# Tuning a nanobody against a DUF5615 protein

The target was a DUF5615 domain-containing protein from Acidobacteriota. The site spanned a short helical stretch, neighboring strands and the loops around them, and the binder was a 113-residue nanobody. All structures and binding outcomes here were computed, and none was measured.

Target sequence: MRFLLDENFPLGLIRALQSDGLAADHIITLGWRGASDKRIRERLQDAQIVFFTQDDDFLFGETVAAVVVLSRVRQSRTLKERIEIWRKAGRDLAQTSGVERLFELTDEGVLLPWQDAPSRS

Starting nanobody: QVQLVESGGGLVQPGRSLRLSCAASGYTYSPLIMAWYRQAPGKQRELVASILRSGKTKYADSVKGRFTISRDNGKNTVYLQMNSLKPEDTAVYYCNVRWSDYWGQGTQVTVSS

Structure prediction before any mutation:
Amino acid sequence: MRFLLDENFPLGLIRALQSDGLAADHIITLGWRGASDKRIRERLQDAQIVFFTQDDDFLFGETVAAVVVLSRVRQSRTLKERIEIWRKAGRDLAQTSGVERLFELTDEGVLLPWQDAPSRS
Amino acid sequence: QVQLVESGGGLVQPGRSLRLSCAASGYTYSPLIMAWYRQAPGKQRELVASILRSGKTKYADSVKGRFTISRDNGKNTVYLQMNSLKPEDTAVYYCNVRWSDYWGQGTQVTVSS
């Protein structure tokens, strides 16, 4: 399991996740600033990735193999508060054994699962 | 138990309008993203329009400027206003909660010259 942070997340979150023993990368530190959605989605065909994004426009595109976390944590919170909410979510996701591939992370730090499950016939 | 129920389909002449509705039940929260798909006989199901809980929308090129998707989060209902209908719009229209496997039963739209 590796975390990938969309470019709108603070770089300090990388070190916060790493201090909890979680592998983390960031769009900016990979040199992908301004990368197209197509390039990002190609990377997200790796089911070992957990992608943090704040942009629900991402949901318009095709589904990916990675776990996607849509963060609703308010920008009006301090940087420290936001990092603590996200690092707790990272720890919670690392302990999850479910098959959920889409989560909404509330401002209160609750992960709400939203699956792209196979069709029932 | 989640249910999606489409309505508003029918037979209309080219150039006329129809309004489709889809009522979603069984959700604790309004779905993050809802969509309309369509499937013509012998063709694959295609995305027509999608709408986020925020109201932001995206359309297939073939329907831009003619179709409008909207939603009422208080009623968990999504709508598709279809103007300037063409024979190629003939299909079964399905409501779907995107990134999930919940589908409605479909509603037939037939545009006949």

Numbering runs sequentially along each chain, with no antibody scheme. At the start, the nanobody's three binding loops (CDR1, CDR2 and CDR3) met around L59 and F60 of the target's helix. Binder R53 and K56 formed salt bridges with target E104 and D57, respectively. Each mutant was built on the running best and compared with it.

## G26R and S100T

Binder G26 in CDR1 had no steady target contact, and S100 in CDR3 grazed target D116. Together, G26R and S100T improved predicted binding, and both were kept.

R26 found no steady partner, T100 brushed target W114 and Q115, and binder D101 lost its packing against target P118. These contacts did not explain the gain.

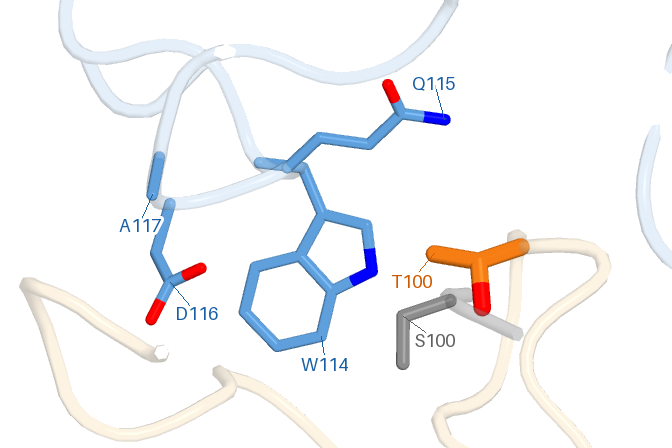
S100T beside target W114, Q115 and D116, with the old side chain gray, the new one orange and target residues blue. Dashes in these pictures mark polar contacts in a single prediction; the text counts only contacts that most of the models share.

## L32G

In the running best, L32 of CDR1 lay against target L59, L102, E104 and W114. L32G was predicted to leave the binder holding the target less tightly, and was dropped.

G32 made a backbone-to-backbone hydrogen bond with target W114, while binder W99 lost target F58. That bond probably could not repay the loss of leucine's nonpolar packing.

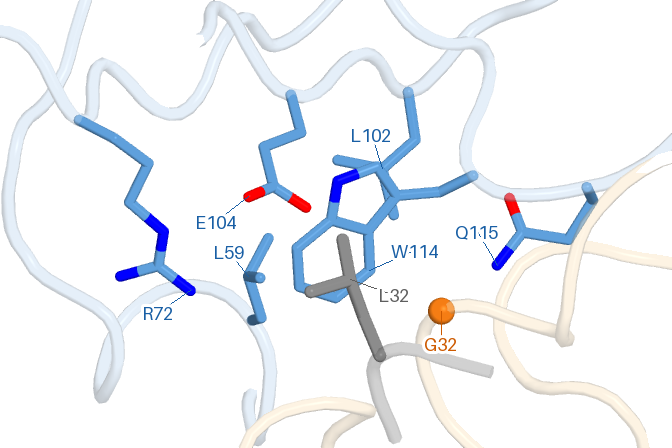
L32G among target L59, L102, E104 and W114.

## W99F

Binder W99 in CDR3 packed against target F58, L59, T63, V64, V68 and L102, and hydrogen-bonded to the L59 backbone. After W99F, modelled binding improved, and this mutant became the running best.

The pose shifted. F99 kept target L59, T63 and L102 but lacked the hydrogen bond, binder Y29 gained target P113, and binder L32 left target W114. The smaller ring may have let the loops settle more comfortably, even though it touched less of the target.

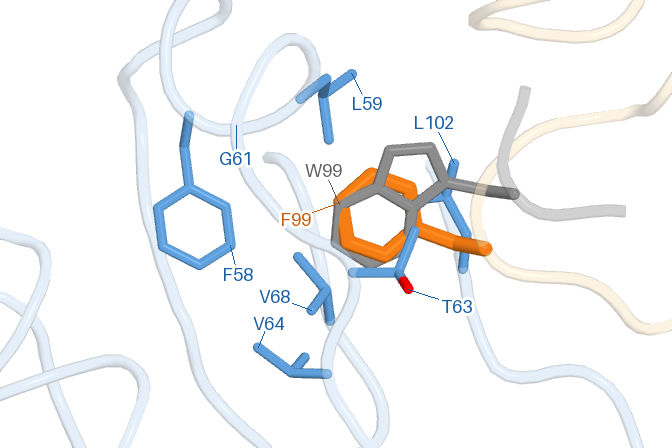
W99F with target F58, L59, T63, V64, V68 and L102.

## T57G and F99S

Binder T57 in CDR2 only skimmed target F60, whereas F99 rested on target L59, T63 and L102. T57G with F99S pushed predicted binding sharply downward, and neither was kept.

No reliable pose emerged. Trading a nonpolar ring for a small polar serine was the likelier cause, though glycine may also have loosened CDR2.

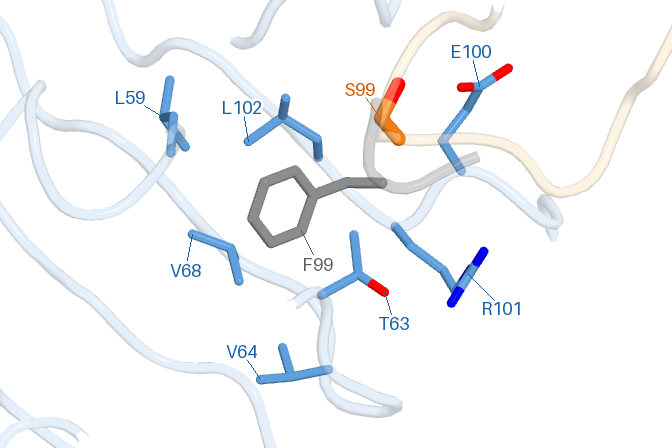
F99S, laid onto the earlier design's pose, near target L59, T63 and L102.

## S50E and L52F

In the binder's CDR2, S50 touched target F60, and L52 lay across target D56, L59 and F60. Against the running best, S50E with L52F greatly lowered predicted affinity, and the pair was discarded.

The mutant could not be placed with confidence. Glutamate may have put a charge against the F60 ring, or phenylalanine may have crowded the helix.

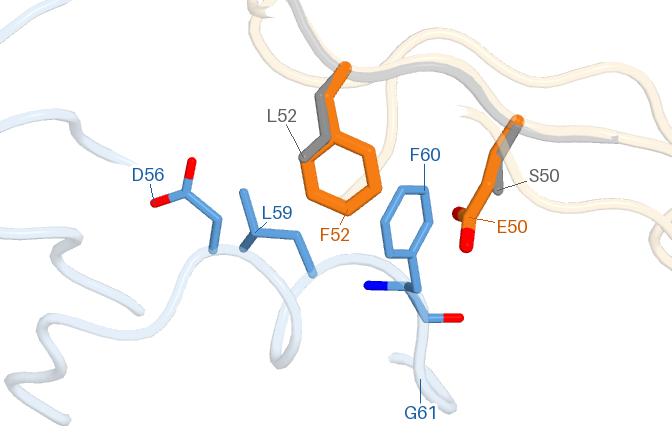
L52F and S50E, laid onto the earlier design's pose, beside target D56, L59 and F60.

## Y29S and R98P

Binder Y29 in CDR1 leaned on target P113, and R98 in CDR3 hydrogen-bonded to the backbone of target L59, F60 and G61. The takeaway for Y29S with R98P was that computed binding deteriorated, so the running best stood.

S29 had no steady contact, and P98 merely brushed target T63 and L102. Binder I33 and S50 lost target F60, although F99 gained target R101. Proline cannot donate arginine's hydrogen bonds, which plausibly loosened the hold on the helix's end, but losing the tyrosine could also have mattered.

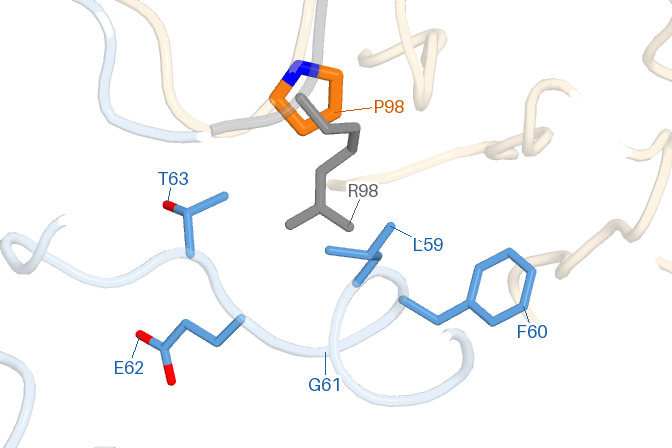
R98P near target L59, F60, G61 and T63.

## L32V and R98W

Binder L32 sat against target L59, L70, L102 and E104, while R98 bonded to the target backbone from L59 to G61. L32V with R98W greatly weakened predicted binding, and both were set aside.

There was no trustworthy pose to inspect. Valine has less reach than leucine, and tryptophan cannot reproduce arginine's fan of hydrogen bonds, so either could have been responsible.

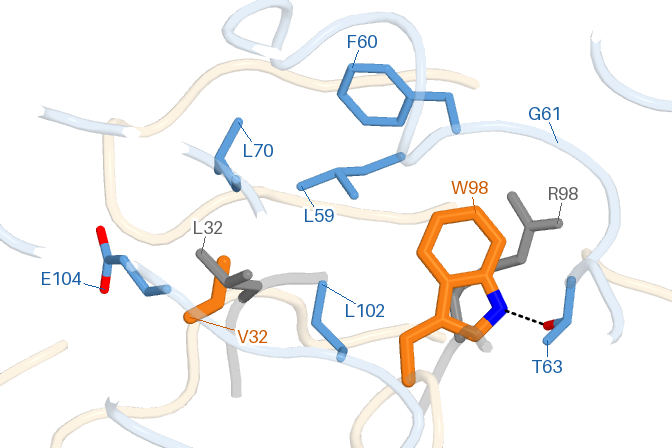
R98W and L32V with target L59, F60, G61, L70 and L102.

## I33P and R53Q

Binder I33 in CDR1 packed against target L59 and F60, and R53 in CDR2 paired with target E104. I33P with R53Q was expected to leave the binder attached far less tightly, and was rejected.

The pose was uncertain. Proline may have distorted the binder's backbone beside the helix, and neutral glutamine could not have preserved the salt bridge.

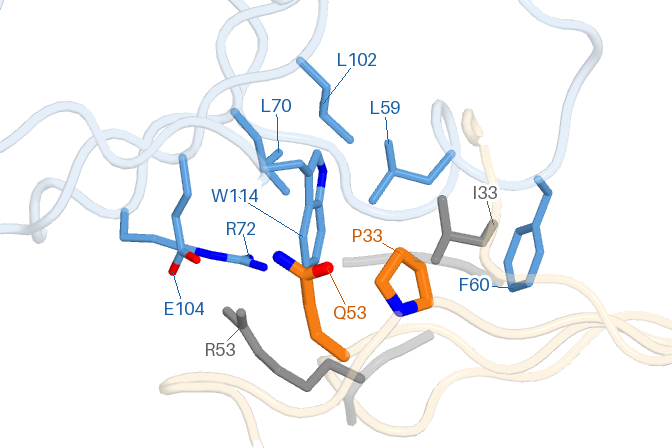
I33P and R53Q with target L59, F60, R72 and E104.

## I33L

I33L swapped the binder isoleucine resting on target L59 and F60 for its isomer. Modelled binding deteriorated steeply, so isoleucine stayed.

L33 still reached both residues, but the pose shifted. Binder Y29 lost target P113, L32 lost target E104, and R98 lost its bond to the target's L59 backbone. Moving the side chain's branch point outward apparently disturbed the fit of the surrounding loops.

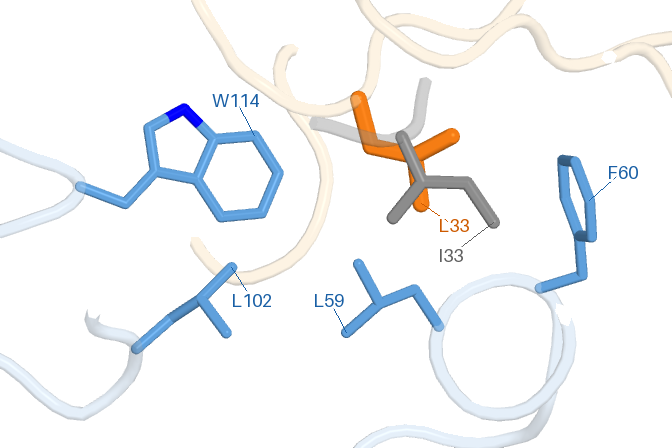
I33L beside target L59 and F60.

## I33V and D101E

Binder I33 bridged target L59 and F60, while D101 in CDR3 lightly touched target R101. Basically, I33V with D101E left predicted binding about where it was, and neither was carried forward.

V33 kept target L59 but lost F60, and E101 formed a salt bridge with target R101. A loss and a gain may have cancelled, or both may have mattered little.

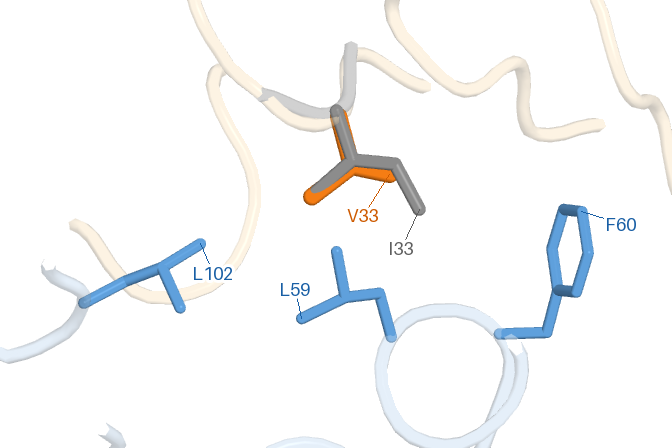
I33V near target L59, F60 and L102.

## T28G

Binder T28 in CDR1 had no lasting contact with the target. T28G kept computed affinity near that of the running best, and was not adopted.

G28 just grazed target A117. The threonine side chain probably contributed little to the interface.

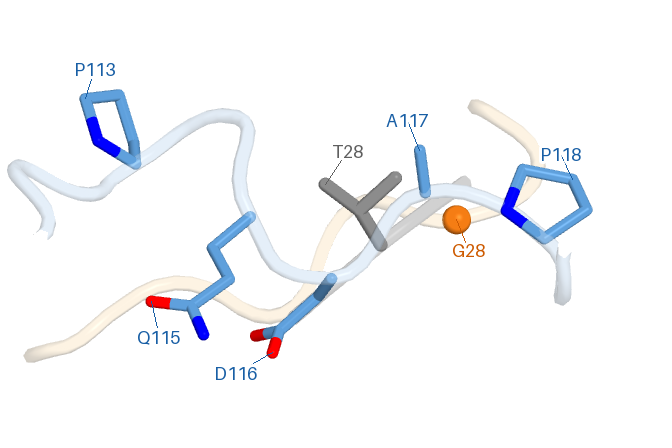
T28G near target D116, A117 and P118.

## Y27T and T57P

Binder Y27 in CDR1 had no steady target partner, and T57 in CDR2 skimmed target F60. The prediction for Y27T with T57P was that binding improved, making this mutant the running best.

T27 still had no partner and P57 still skimmed F60, but binder Y29 gained packing against target L112. Proline may have stiffened CDR2, or threonine may have helped CDR1 settle. Neither was tested alone.

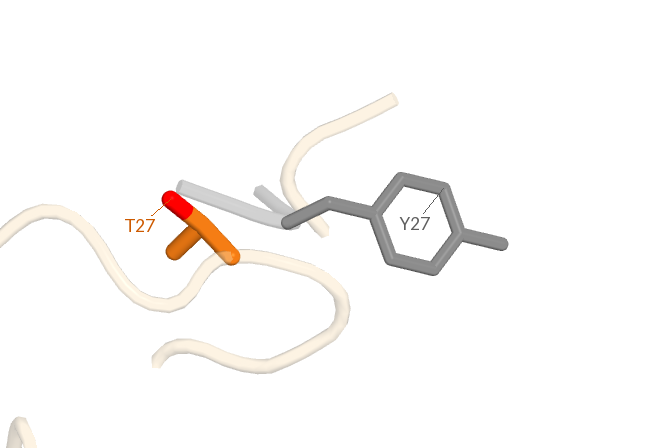
Y27T, with no target residue close enough to draw.

## Y29K and F99S

Binder Y29 now hydrogen-bonded to target E104 and lay on L112 and P113, while binder F99 rested on target L59, T63 and L102. Y29K with F99S severely weakened predicted binding, and the pair was dropped.

In a shifted pose, K29 only brushed target L112, W114 and D116, and S99 sat against target Q115. Binder L32 lost target L70 and E104, and R98 lost its bond to target F60. Removing both rings probably cost the packing that positioned CDR1 and CDR3.

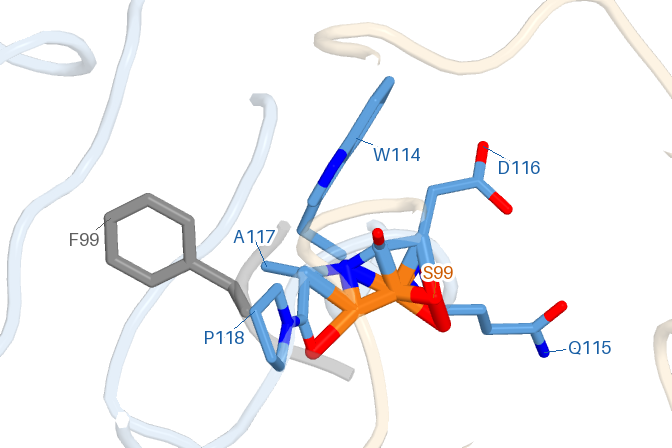
F99S near target W114, Q115 and D116, with the old binder laid onto the new pose.

## Y29M and F99E

Y29M replaced the binder ring beside target E104, L112 and P113, and F99E replaced the one on target L59, T63 and L102. The mutant was predicted to bind much less tightly, and was not kept.

No dependable pose was found. Burying glutamate between leucines would likely be costly, and methionine lacks tyrosine's hydrogen-bonding hydroxyl.

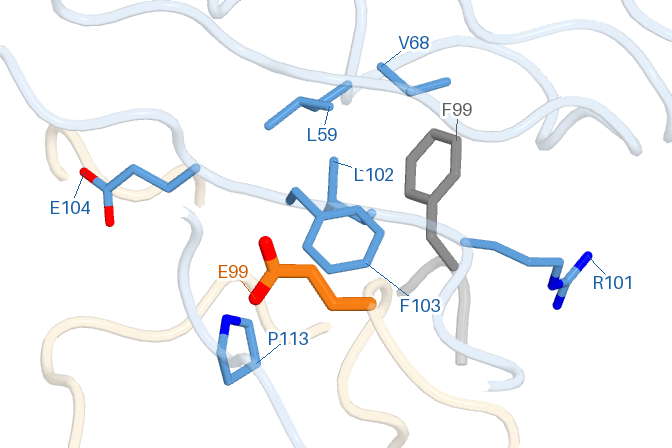
F99E, laid onto the earlier design's pose, near target L59, V68 and L102.

## L32F and F99Y

Binder L32 and F99 shared target L59 and L102, with L32 also reaching target L70 and E104, and F99 target T63. After L32F and F99Y, computed binding deteriorated sharply, leaving the running best unchanged.

F32 kept leucine's partners and added target W114. Y99 touched target T63 and W114 but lost both leucines. Its hydroxyl may have suited that nonpolar patch poorly, or the larger F32 may have displaced it.

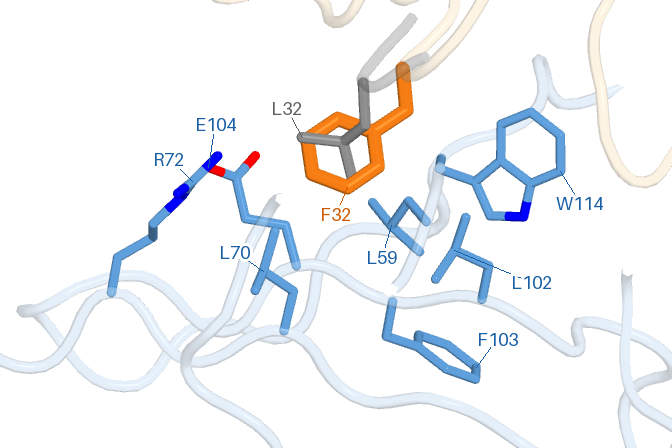
L32F among target L59, L70, L102, E104 and W114.

## S50T and T100D

Binder S50 lightly touched target F60, and T100 grazed target R101. S50T with T100D drove predicted binding far downward, and both were discarded.

The binder took a different pose. T50 had no steady contact, while D100 packed against target R74 and hydrogen-bonded to Q75 and S76. The added methyl or the new charge may have disfavored the original arrangement, and the new bonds apparently did not compensate.

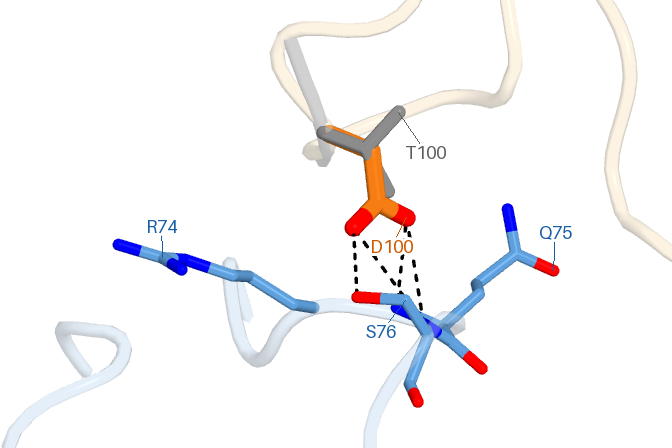
T100D beside target R74, Q75 and S76, with the old binder laid onto the new pose.

## F99A

F99A cut the binder side chain on target L59, T63 and L102 back to a methyl group. Relative to the running best, it lowered predicted affinity drastically, so phenylalanine stayed.

The mutant had no convincing pose. Since alanine is also nonpolar and nothing else changed, the position seemed to need the ring's bulk.

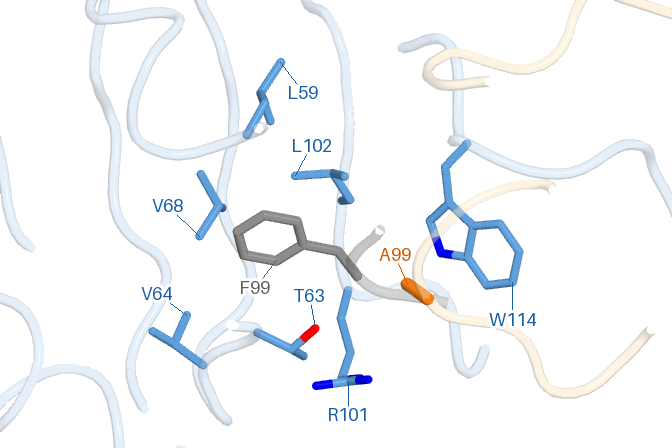
F99A with target L59, T63, V68 and L102.

## L32E and I33T

Binder L32 covered target L59, L70, L102 and E104, and its neighbor I33 covered target L59 and F60. The takeaway for L32E with I33T was a large fall in modelled binding, and neither was kept.

The complex could not be modelled confidently. Glutamate would have faced leucines and the like charge of target E104, while threonine would have brought a hydroxyl to a nonpolar contact. Either could explain the loss.

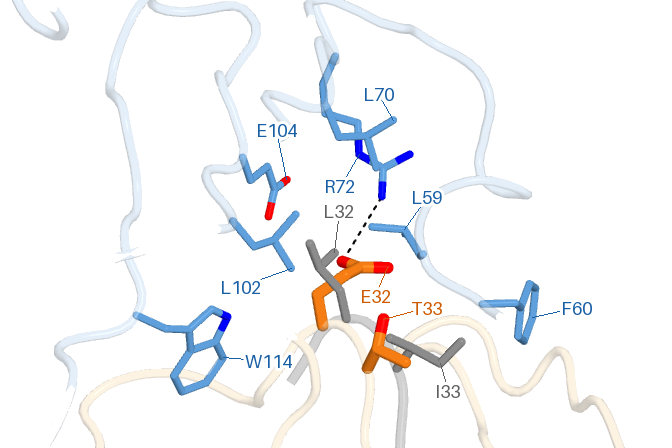
L32E and I33T with target L59, F60, L70, L102 and E104.

## The resulting design

The overall best carried G26R, Y27T, T57P, W99F and S100T. It was predicted to bind far better than the starting nanobody, with a confidently modelled interface.

Final nanobody: QVQLVESGGGLVQPGRSLRLSCAASRTTYSPLIMAWYRQAPGKQRELVASILRSGKPKYADSVKGRFTISRDNGKNTVYLQMNSLKPEDTAVYYCNVRFTDYWGQGTQVTVSS

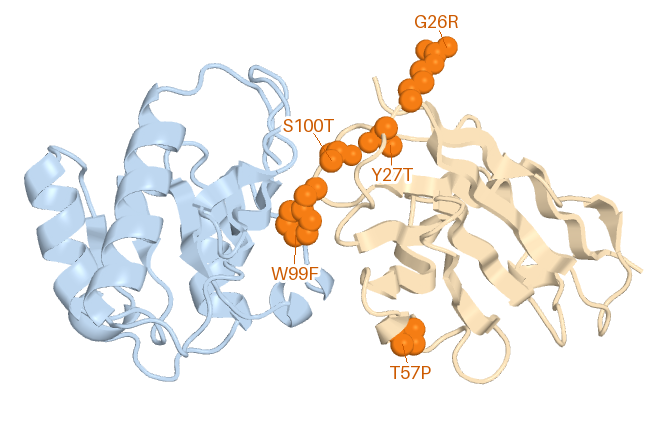
The whole final complex, with the target pale blue, the binder pale orange and side chains that differ from the start as orange spheres.

## What this target wants from a binder

The predictions favored closely fitted nonpolar side chains over target L59, F60 and L102. On the binder, that meant leucine at 32, isoleucine at 33 and phenylalanine at 99, with L52 alongside. Shape mattered: phenylalanine beat both tryptophan and alanine at 99, and leucine was a poor substitute at 33, although valine was tolerated there alongside D101E.

Around that core, the favored design kept binder R98 bonded to the backbone at the end of the target's helix, and binder Y29 against target E104, L112 and P113. Binder R53 and K56 kept their salt bridges to target E104 and D57. None of these binder residues was changed alone, so their individual importance is less certain.

The predictions argued against stripping the side chain from binder position 32 or 99. With the caveat that the evidence came from paired mutations, they also disfavored polar or charged residues at 32, 33 and 99, and larger ones at 50 and 52. The binder's periphery, at 26 to 28, was more forgiving.